# Fitting a nanobody to a cupredoxin domain

A phenylalanine, just after a proline in a surface loop, is the only aromatic residue in this site. Around it lie more prolines and mostly nonpolar or small polar side chains, with no charged ones. The target is a cupredoxin domain-containing protein from Actinomycetes, possibly one domain of it, and the binder is a nanobody.

Target: MTITVHVGAVVTWTNADQDSHTVTSVPPASQLQSPALNTSGVYRHTFTAAGTYAYLCTIHPFMTGTVVVTR

Starting nanobody: EVQLQASGGGFVQPGGSLRLSCAASGADIDRYINGWFRQAPGKEREFVSAIKTRGGTTHYYADSVKGRFTISRDNSKNTVYLQMNSLRAEDTATYYCAWWEILPDLPPIFYWGQGTQVTVSS

In silico complex, binder last:
């Protein structure tokens, strides 16, 4: 749900579910914009700035997460 | 062009109720997932509730509002409502309605209304 990484980290999301999911920034943020990921689909993003990055699945919007990026 | 107008905010005492409305023009409510987000000062915008009607009606709620808030729609008015009961000080925020569509090969596209302020204070 919440993970913490350092600036420059590459985070990989892998869909382990049978349902499709997205990794989408909570607007107005836009750093995370995956297409629909089928089972075993992978999305990667490199975080270059410190901050707190909230995201959700747009198909299942109650499924939320946060990446905390520290220097 | 899709345009969203949120309304119904105000001042209310703890334990009170408000109903927010999100009226749309330029598209049918059924085409999109319709939802509400909120943002308190100094906090991240957070998911509150959504309603999805493609393939059957599904209601979604954040854990913090389950049992207190009810999302609904009125297709004849192309409007989504959020009934907020048993309001608490922690519900104070600007509430934004949003509509989005799931596209299999593209990132989702969101449409946002202007916010409406809800203030819960004794």
């Amino acid at each position: 749900m919440t993970i913490t990484v350092h600036v420059g980290a590459v985070v990989t999301w892998t869909n382990a579910d049978q349902d499709s999911h997205t990794v989408t920034s909570v607007p107005p943020a836009s750093q995370l914009q995956s297409p629909a990921l089928n089972t075993s689909g992978v999305y990667r993003h490199t975080f270059t700035a410190a901050g707190t990055y909230a995201y959700l699945c747009t198909i299942h919007p109650f499924m939320t997460g946060t990446v905390v990026v520290t220097r | 062009e899709v345009q969203l107008q949120a309304s119904g905010g105000g001042f209310v005492q703890p334990g009170g109720s408000l109903r927010l409305s999100c009226a749309a023009s330029g598209a049918d409510i059924d085409r999109y997932i319709n939802g509400w987000f909120r943002q308190a000062p100094g906090k991240e915008r957070e998911f509150v509730s959504a309603i999805k009607t493609r393939g059957g009606t599904t209601h979604y709620y954040a854990d913090s509002v389950k049992g207190r808030f009810t999302i609904s729609r009125d297709n004849s008015k192309n409007t989504v409502y959020l009934q907020m009961n048993s309001l608490r000080a922690e519900d104070t925020a600007t509430y934004y309605c949003a509509w989005w569509e799931i596209l299999p090969d593209l990132p989702p596209i969101f449409y946002w209304g202007q916010g409406t302020q809800v203030t819960v204070s004794s």

Every structure and outcome here comes from calculation, with nothing measured in the lab. Numbering runs sequentially along each chain, without an antibody scheme. A script chooses the substitutions, all in the nanobody, and each trial is compared with the baseline, the best design so far. The starting design cannot be placed reliably on the target.

## The CDR2 and CDR3 loops

What does A50→V + W100→R + I102→T do? Predicted binding is reduced. CDR2 gains a little bulk, while CDR3 trades two hydrophobic side chains for a charged and a polar one. That may suit an uncharged site poorly, but neither design has a dependable pose to check.

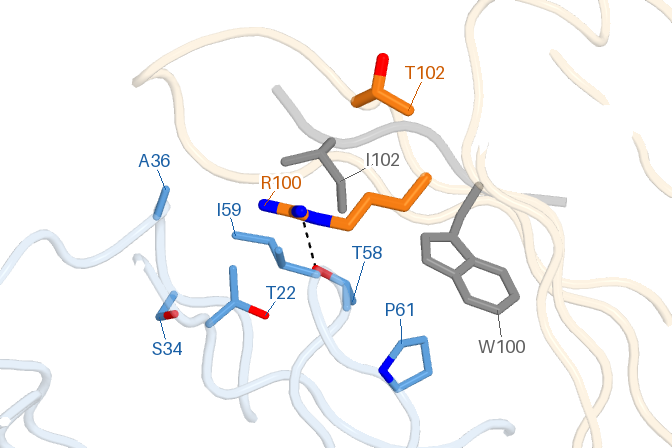
W100→R and I102→T near target T58, I59 and P61, with old side chains gray, new ones orange and target residues blue. In every panel, a dashed line is a polar contact in that particular model; a bond that most other predictions lack is treated as absent in the text.

How about L106→I + P108→L in CDR3? Predicted binding is essentially unchanged. Leucine becomes its isomer and a rigid proline becomes a more flexible hydrophobe, yet the nanobody's placement stays uncertain.

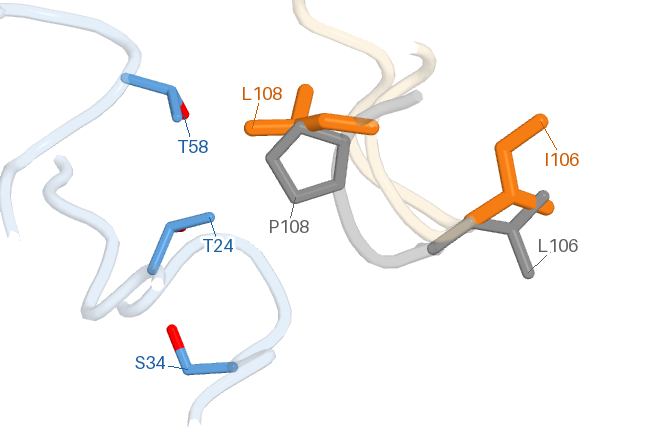
P108→L and L106→I, with target T24, S34 and T58.

Does D105→G + P107→W make a difference? It is expected to hurt. CDR3 loses a charge and a proline and gains a large ring. The loop may be floppier, though there are no trustworthy contacts to explain the result.

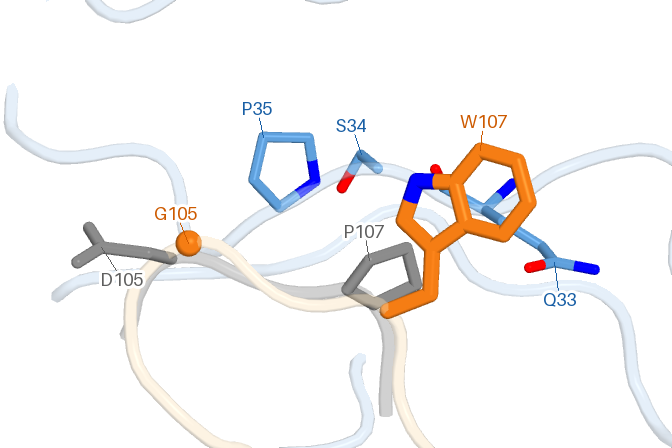
P107→W and D105→G, with target Q33, S34 and P35.

What comes of I102→R + P107→I + F110→Y? The modelled binding is weaker. These CDR3 substitutions add a charge, remove a proline and put a hydroxyl on an aromatic ring. With the pose still unresolved, none can be singled out.

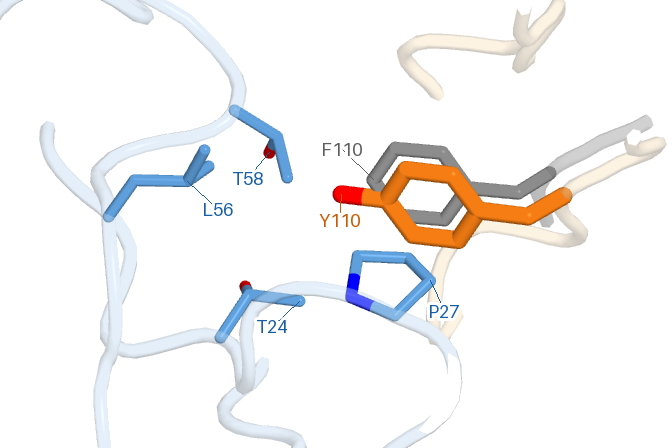
F110→Y, with target T24, P27, L56 and T58.

And K52→R + L106→G? Predicted binding stays about level. CDR2 keeps its positive charge, CDR3 loses a hydrophobic side chain, and no reliable pose emerges. The starting design remains the baseline.

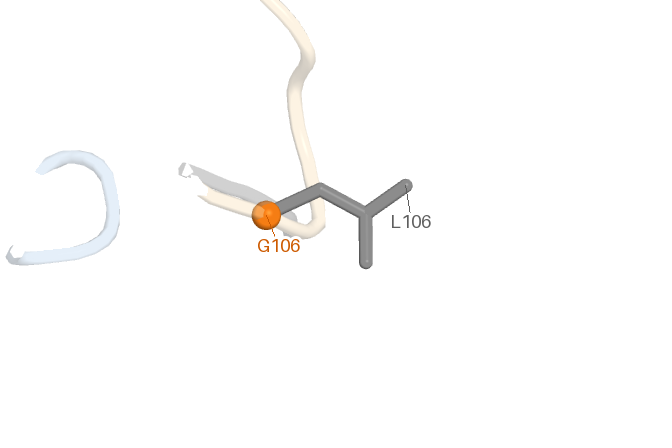
L106→G, with no target residue close enough to be drawn.

## CDR1, CDR3 and the target's T58–F62 loop

What happens with I29→F + I33→Y in CDR1? Predicted binding is improved, and this becomes the baseline. The nanobody now has a defined pose, in which its Y33 lies against the target's I59 and hydrogen bonds to that residue's backbone. Tyrosine suits such a spot, offering a ring for the hydrophobic side chain and a hydroxyl for the exposed backbone. The nanobody's F29 makes no lasting contact, so Y33 is the likelier contributor, though the two arrive together.

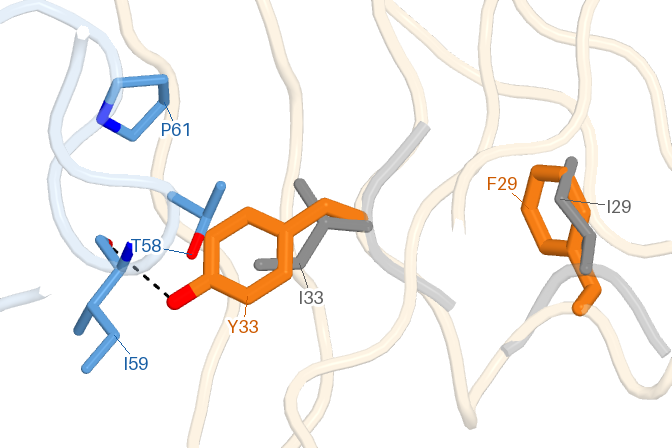
I33→Y and I29→F, with target T58, I59 and P61.

Where does Y33→F + L106→E + P107→H + P108→L lead? Predicted binding falls sharply, and the defined pose is lost. Phenylalanine lacks the hydroxyl for the bond to the target's I59. In CDR3, the replaced prolines had rested on target Q33 and T58, and a charge takes the place of a leucine that grazed target P35. Any of these could contribute.

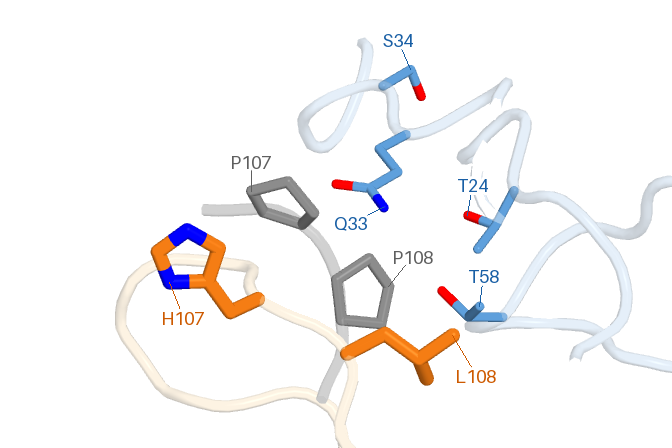
P108→L and P107→H, with target T24, Q33, S34 and T58.

Does I102→Y + F110→M in CDR3 matter? Predicted binding hardly moves, so the baseline stands. The nanobody's I102 lay against target T58 and I59, whereas tyrosine meets A36 and I59. Its F110 covered target T24, P27 and T58, whereas methionine only brushes T24, S25 and T58. The nanobody's P107 also picks up target S34, so gains and losses may cancel.

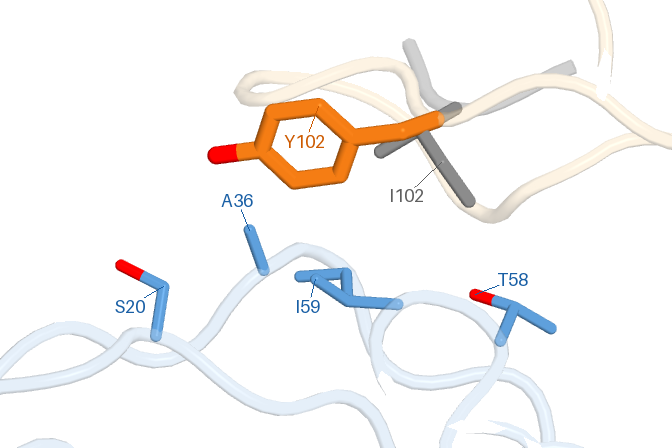
I102→Y, with target S20, A36, T58 and I59.

## CDR3 and the target's proline-bearing loops

What about L106→P + F110→W? The pair is expected to help, and both are carried forward. Where leucine only skimmed the target's P35, proline settles against S34 and P35. Tryptophan concentrates on target P27, giving up the phenylalanine's contacts with T24 and T58. Aromatic faces pair well with proline rings, and a new proline may steady CDR3, so either could matter. The loop also rearranges: its P104 reaches target I59, its I102 leaves target T58 and I59, and its P107 loosens from target Q33.

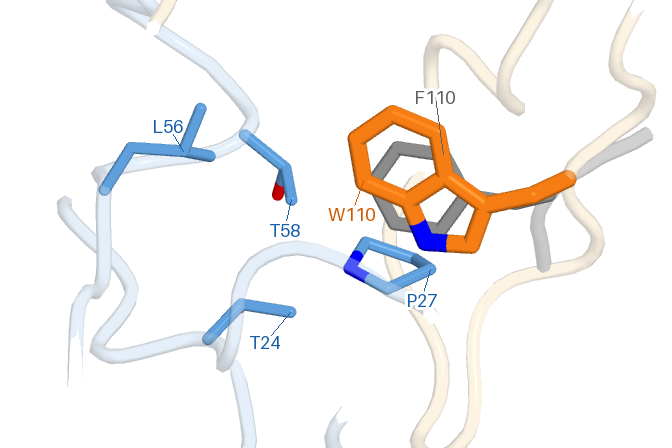
F110→W, with target T24, P27, L56 and T58.

How does Y33→W + P104→T + P107→Y fare? Predicted binding is reduced. Tryptophan bonds to the backbone of target T58 and leans on P61, replacing the tyrosine's hold on I59. Threonine at 104 loses the proline's contact with target I59 too. The new Y107 does lie against target Q33 and S34, but the nanobody's E44 parts from target A54. Uncovering I59 is one plausible cost.

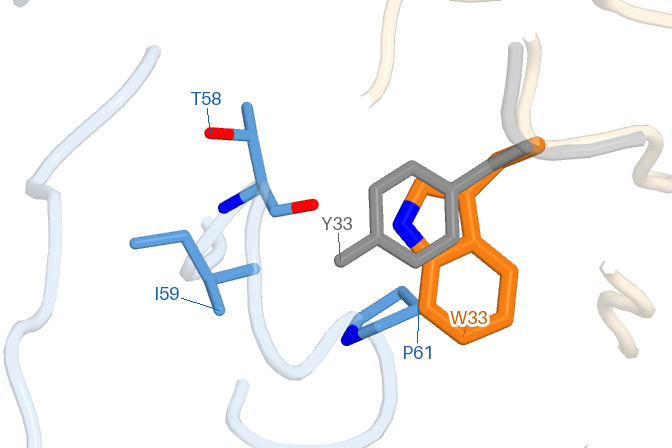
Y33→W, with target T58, I59 and P61.

What is the effect of Y33→F + P104→Y + P106→I + W110→L? The set is expected to hurt. The nanobody's F33 loses the hydrogen bond and only skims target T58 and I59, while its I106 keeps just a faint touch on target P35. There are gains: its Y104 moves from target I59 to A36, forming a backbone-to-backbone hydrogen bond, and its L110 reaches target T24 as well as P27. These apparently fail to offset the weaker contacts at 33 and 106.

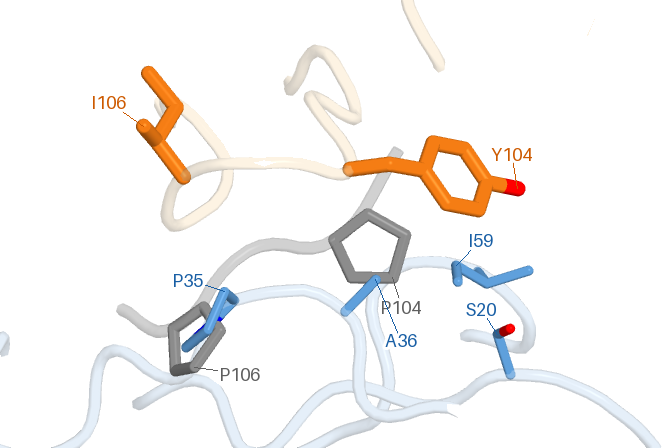
P104→Y and P106→I, with the old binder laid onto the new pose, near target S20, P35, A36 and I59.

What follows from W100→K + P104→R + P107→Q? Predicted binding drops steeply, and the nanobody can no longer be placed reliably. Its W100 had hydrogen bonded to the backbone of target T58 while lying against T58 and P61. Lysine can donate a hydrogen bond but has no broad ring to cover that surface. The prolines that met target I59 and grazed target Q33 go too, so the tryptophan's share is uncertain.

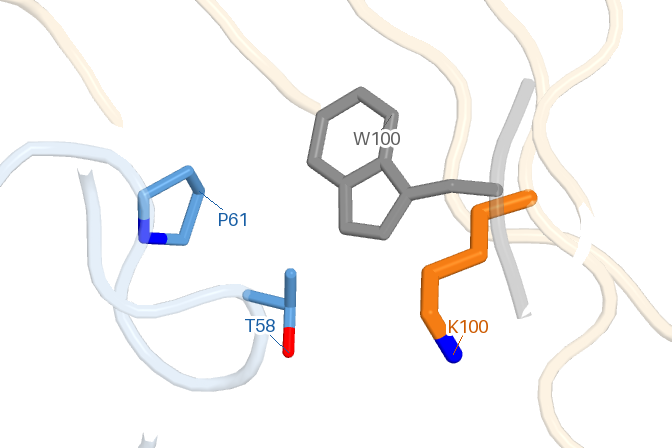
W100→K, with the variant laid onto the earlier design's pose, near target T58 and P61.

## Positions around the rim of the interface

What does G56→R + D105→I bring? Predicted binding is improved, making this the baseline. Neither the CDR2 position nor the CDR3 one holds a steady contact before or after. The nanobody's P108 gains contact with target Q33, which may reflect a shift in the loop, but the contacts explain little.

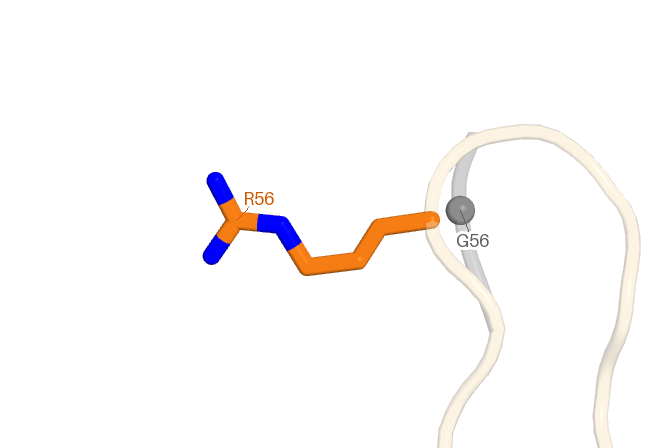
G56→R, with no target residue close enough to be drawn.

And T53→S + G55→R + E101→K + P108→Q? These are expected to help, and all are kept. Positions 53 and 55 in CDR2 and 101 in CDR3 stay clear of the target. Glutamine at 108 trades the proline's firm contact with target T24 and Q33 for light touches on those two, S34 and T58. Meanwhile the nanobody's I102 returns to target T58 and I59, its W110 adds target T58, and its P104 lets go of target A36 and I59. The benefit may come from this resettling of CDR3.

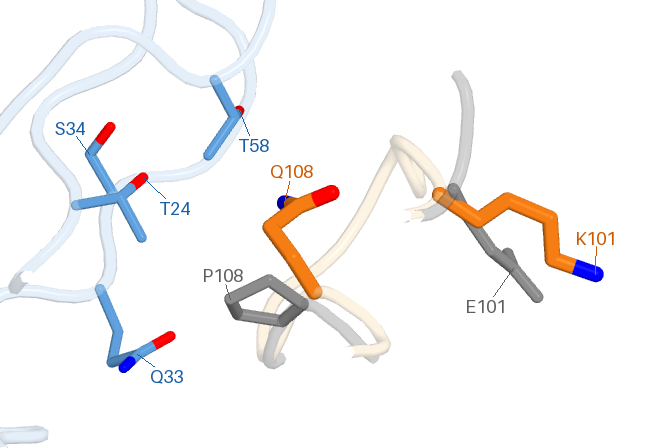
P108→Q and E101→K, with target T24, Q33, S34 and T58.

Where does N34→L + K52→R + I105→D leave things? Predicted binding is improved, and the baseline takes all three. Positions 34 in CDR1 and 52 in CDR2 have no steady target contact in either form, and the restored aspartate only brushes target P35. The contacts do not account for the gain. The return to aspartate also cautions against crediting the earlier isoleucine.

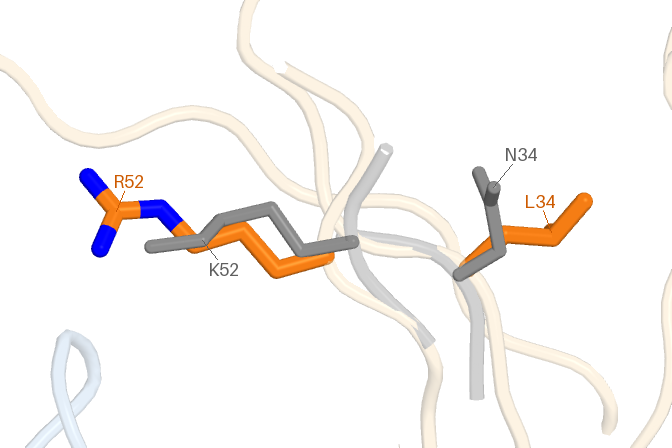
K52→R and N34→L, with no target residue close enough to be drawn.

## CDR1 and CDR3 around the target's I59

What does Y33→Q + P107→L do? Predicted binding is reduced, and the baseline stays. The new glutamine rests on target P61, without the tyrosine's hydrogen bond or ring contact at I59. Leucine loses the proline's slight touch on the target's Q33. CDR3 adjusts, with its I102 backbone bonding to target T58 and its L103 meeting target I59, but the nanobody's E44 leaves target A54. Losing the tyrosine is the likelier cause, though it is not isolated.

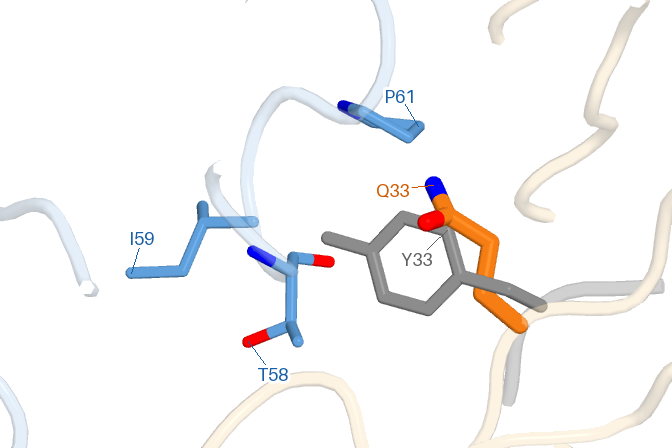
Y33→Q, with target T58, I59 and P61.

## What this target wants

The best design is the baseline that took on N34→L + K52→R + I105→D. Its predicted binding is far better than the starting design's, and its interface is modelled with confidence.

Final nanobody: EVQLQASGGGFVQPGGSLRLSCAASGADFDRYYLGWFRQAPGKEREFVSAIRSRRRTTHYYADSVKGRFTISRDNSKNTVYLQMNSLRAEDTATYYCAWWKILPDPPQIWYWGQGTQVTVSS

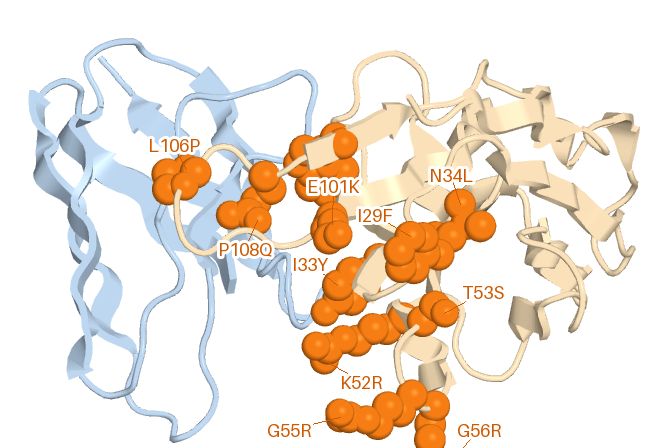
The whole final complex, with the target pale blue, the nanobody pale orange and side chains that differ from the start as orange spheres.

The predictions favor aromatic rings that cover the target's loops and hydrogen bond to their backbone. The nanobody's Y33 does both at target I59, while its W100 bonds to target T58 and lies against P61. Its I102 adds hydrophobic cover over target T58 and I59, although a variant with tyrosine there holds level.

Further along CDR3, the models favor a compact P106 against target Q33, S34 and P35, and a broad W110 over target P27 and T58. The nanobody's P104 bonds to target A36 through the backbone alone.

The framework supplies much of the rest, though these positions are never varied. Its F47 and Y60 meet target P61 and F62, its F37 covers target V26 and L56, and its W112 lies on target P27. Its R45 rests on target V26, and its E44 on target T52 and A54.

The predictions argue against replacing the nanobody's Y33 or P107, or putting a positive charge at its position 100. Every variant that does so has reduced predicted binding, always alongside other substitutions. New charges appear better tolerated away from the contact surface, at nanobody positions 55, 56 and 101.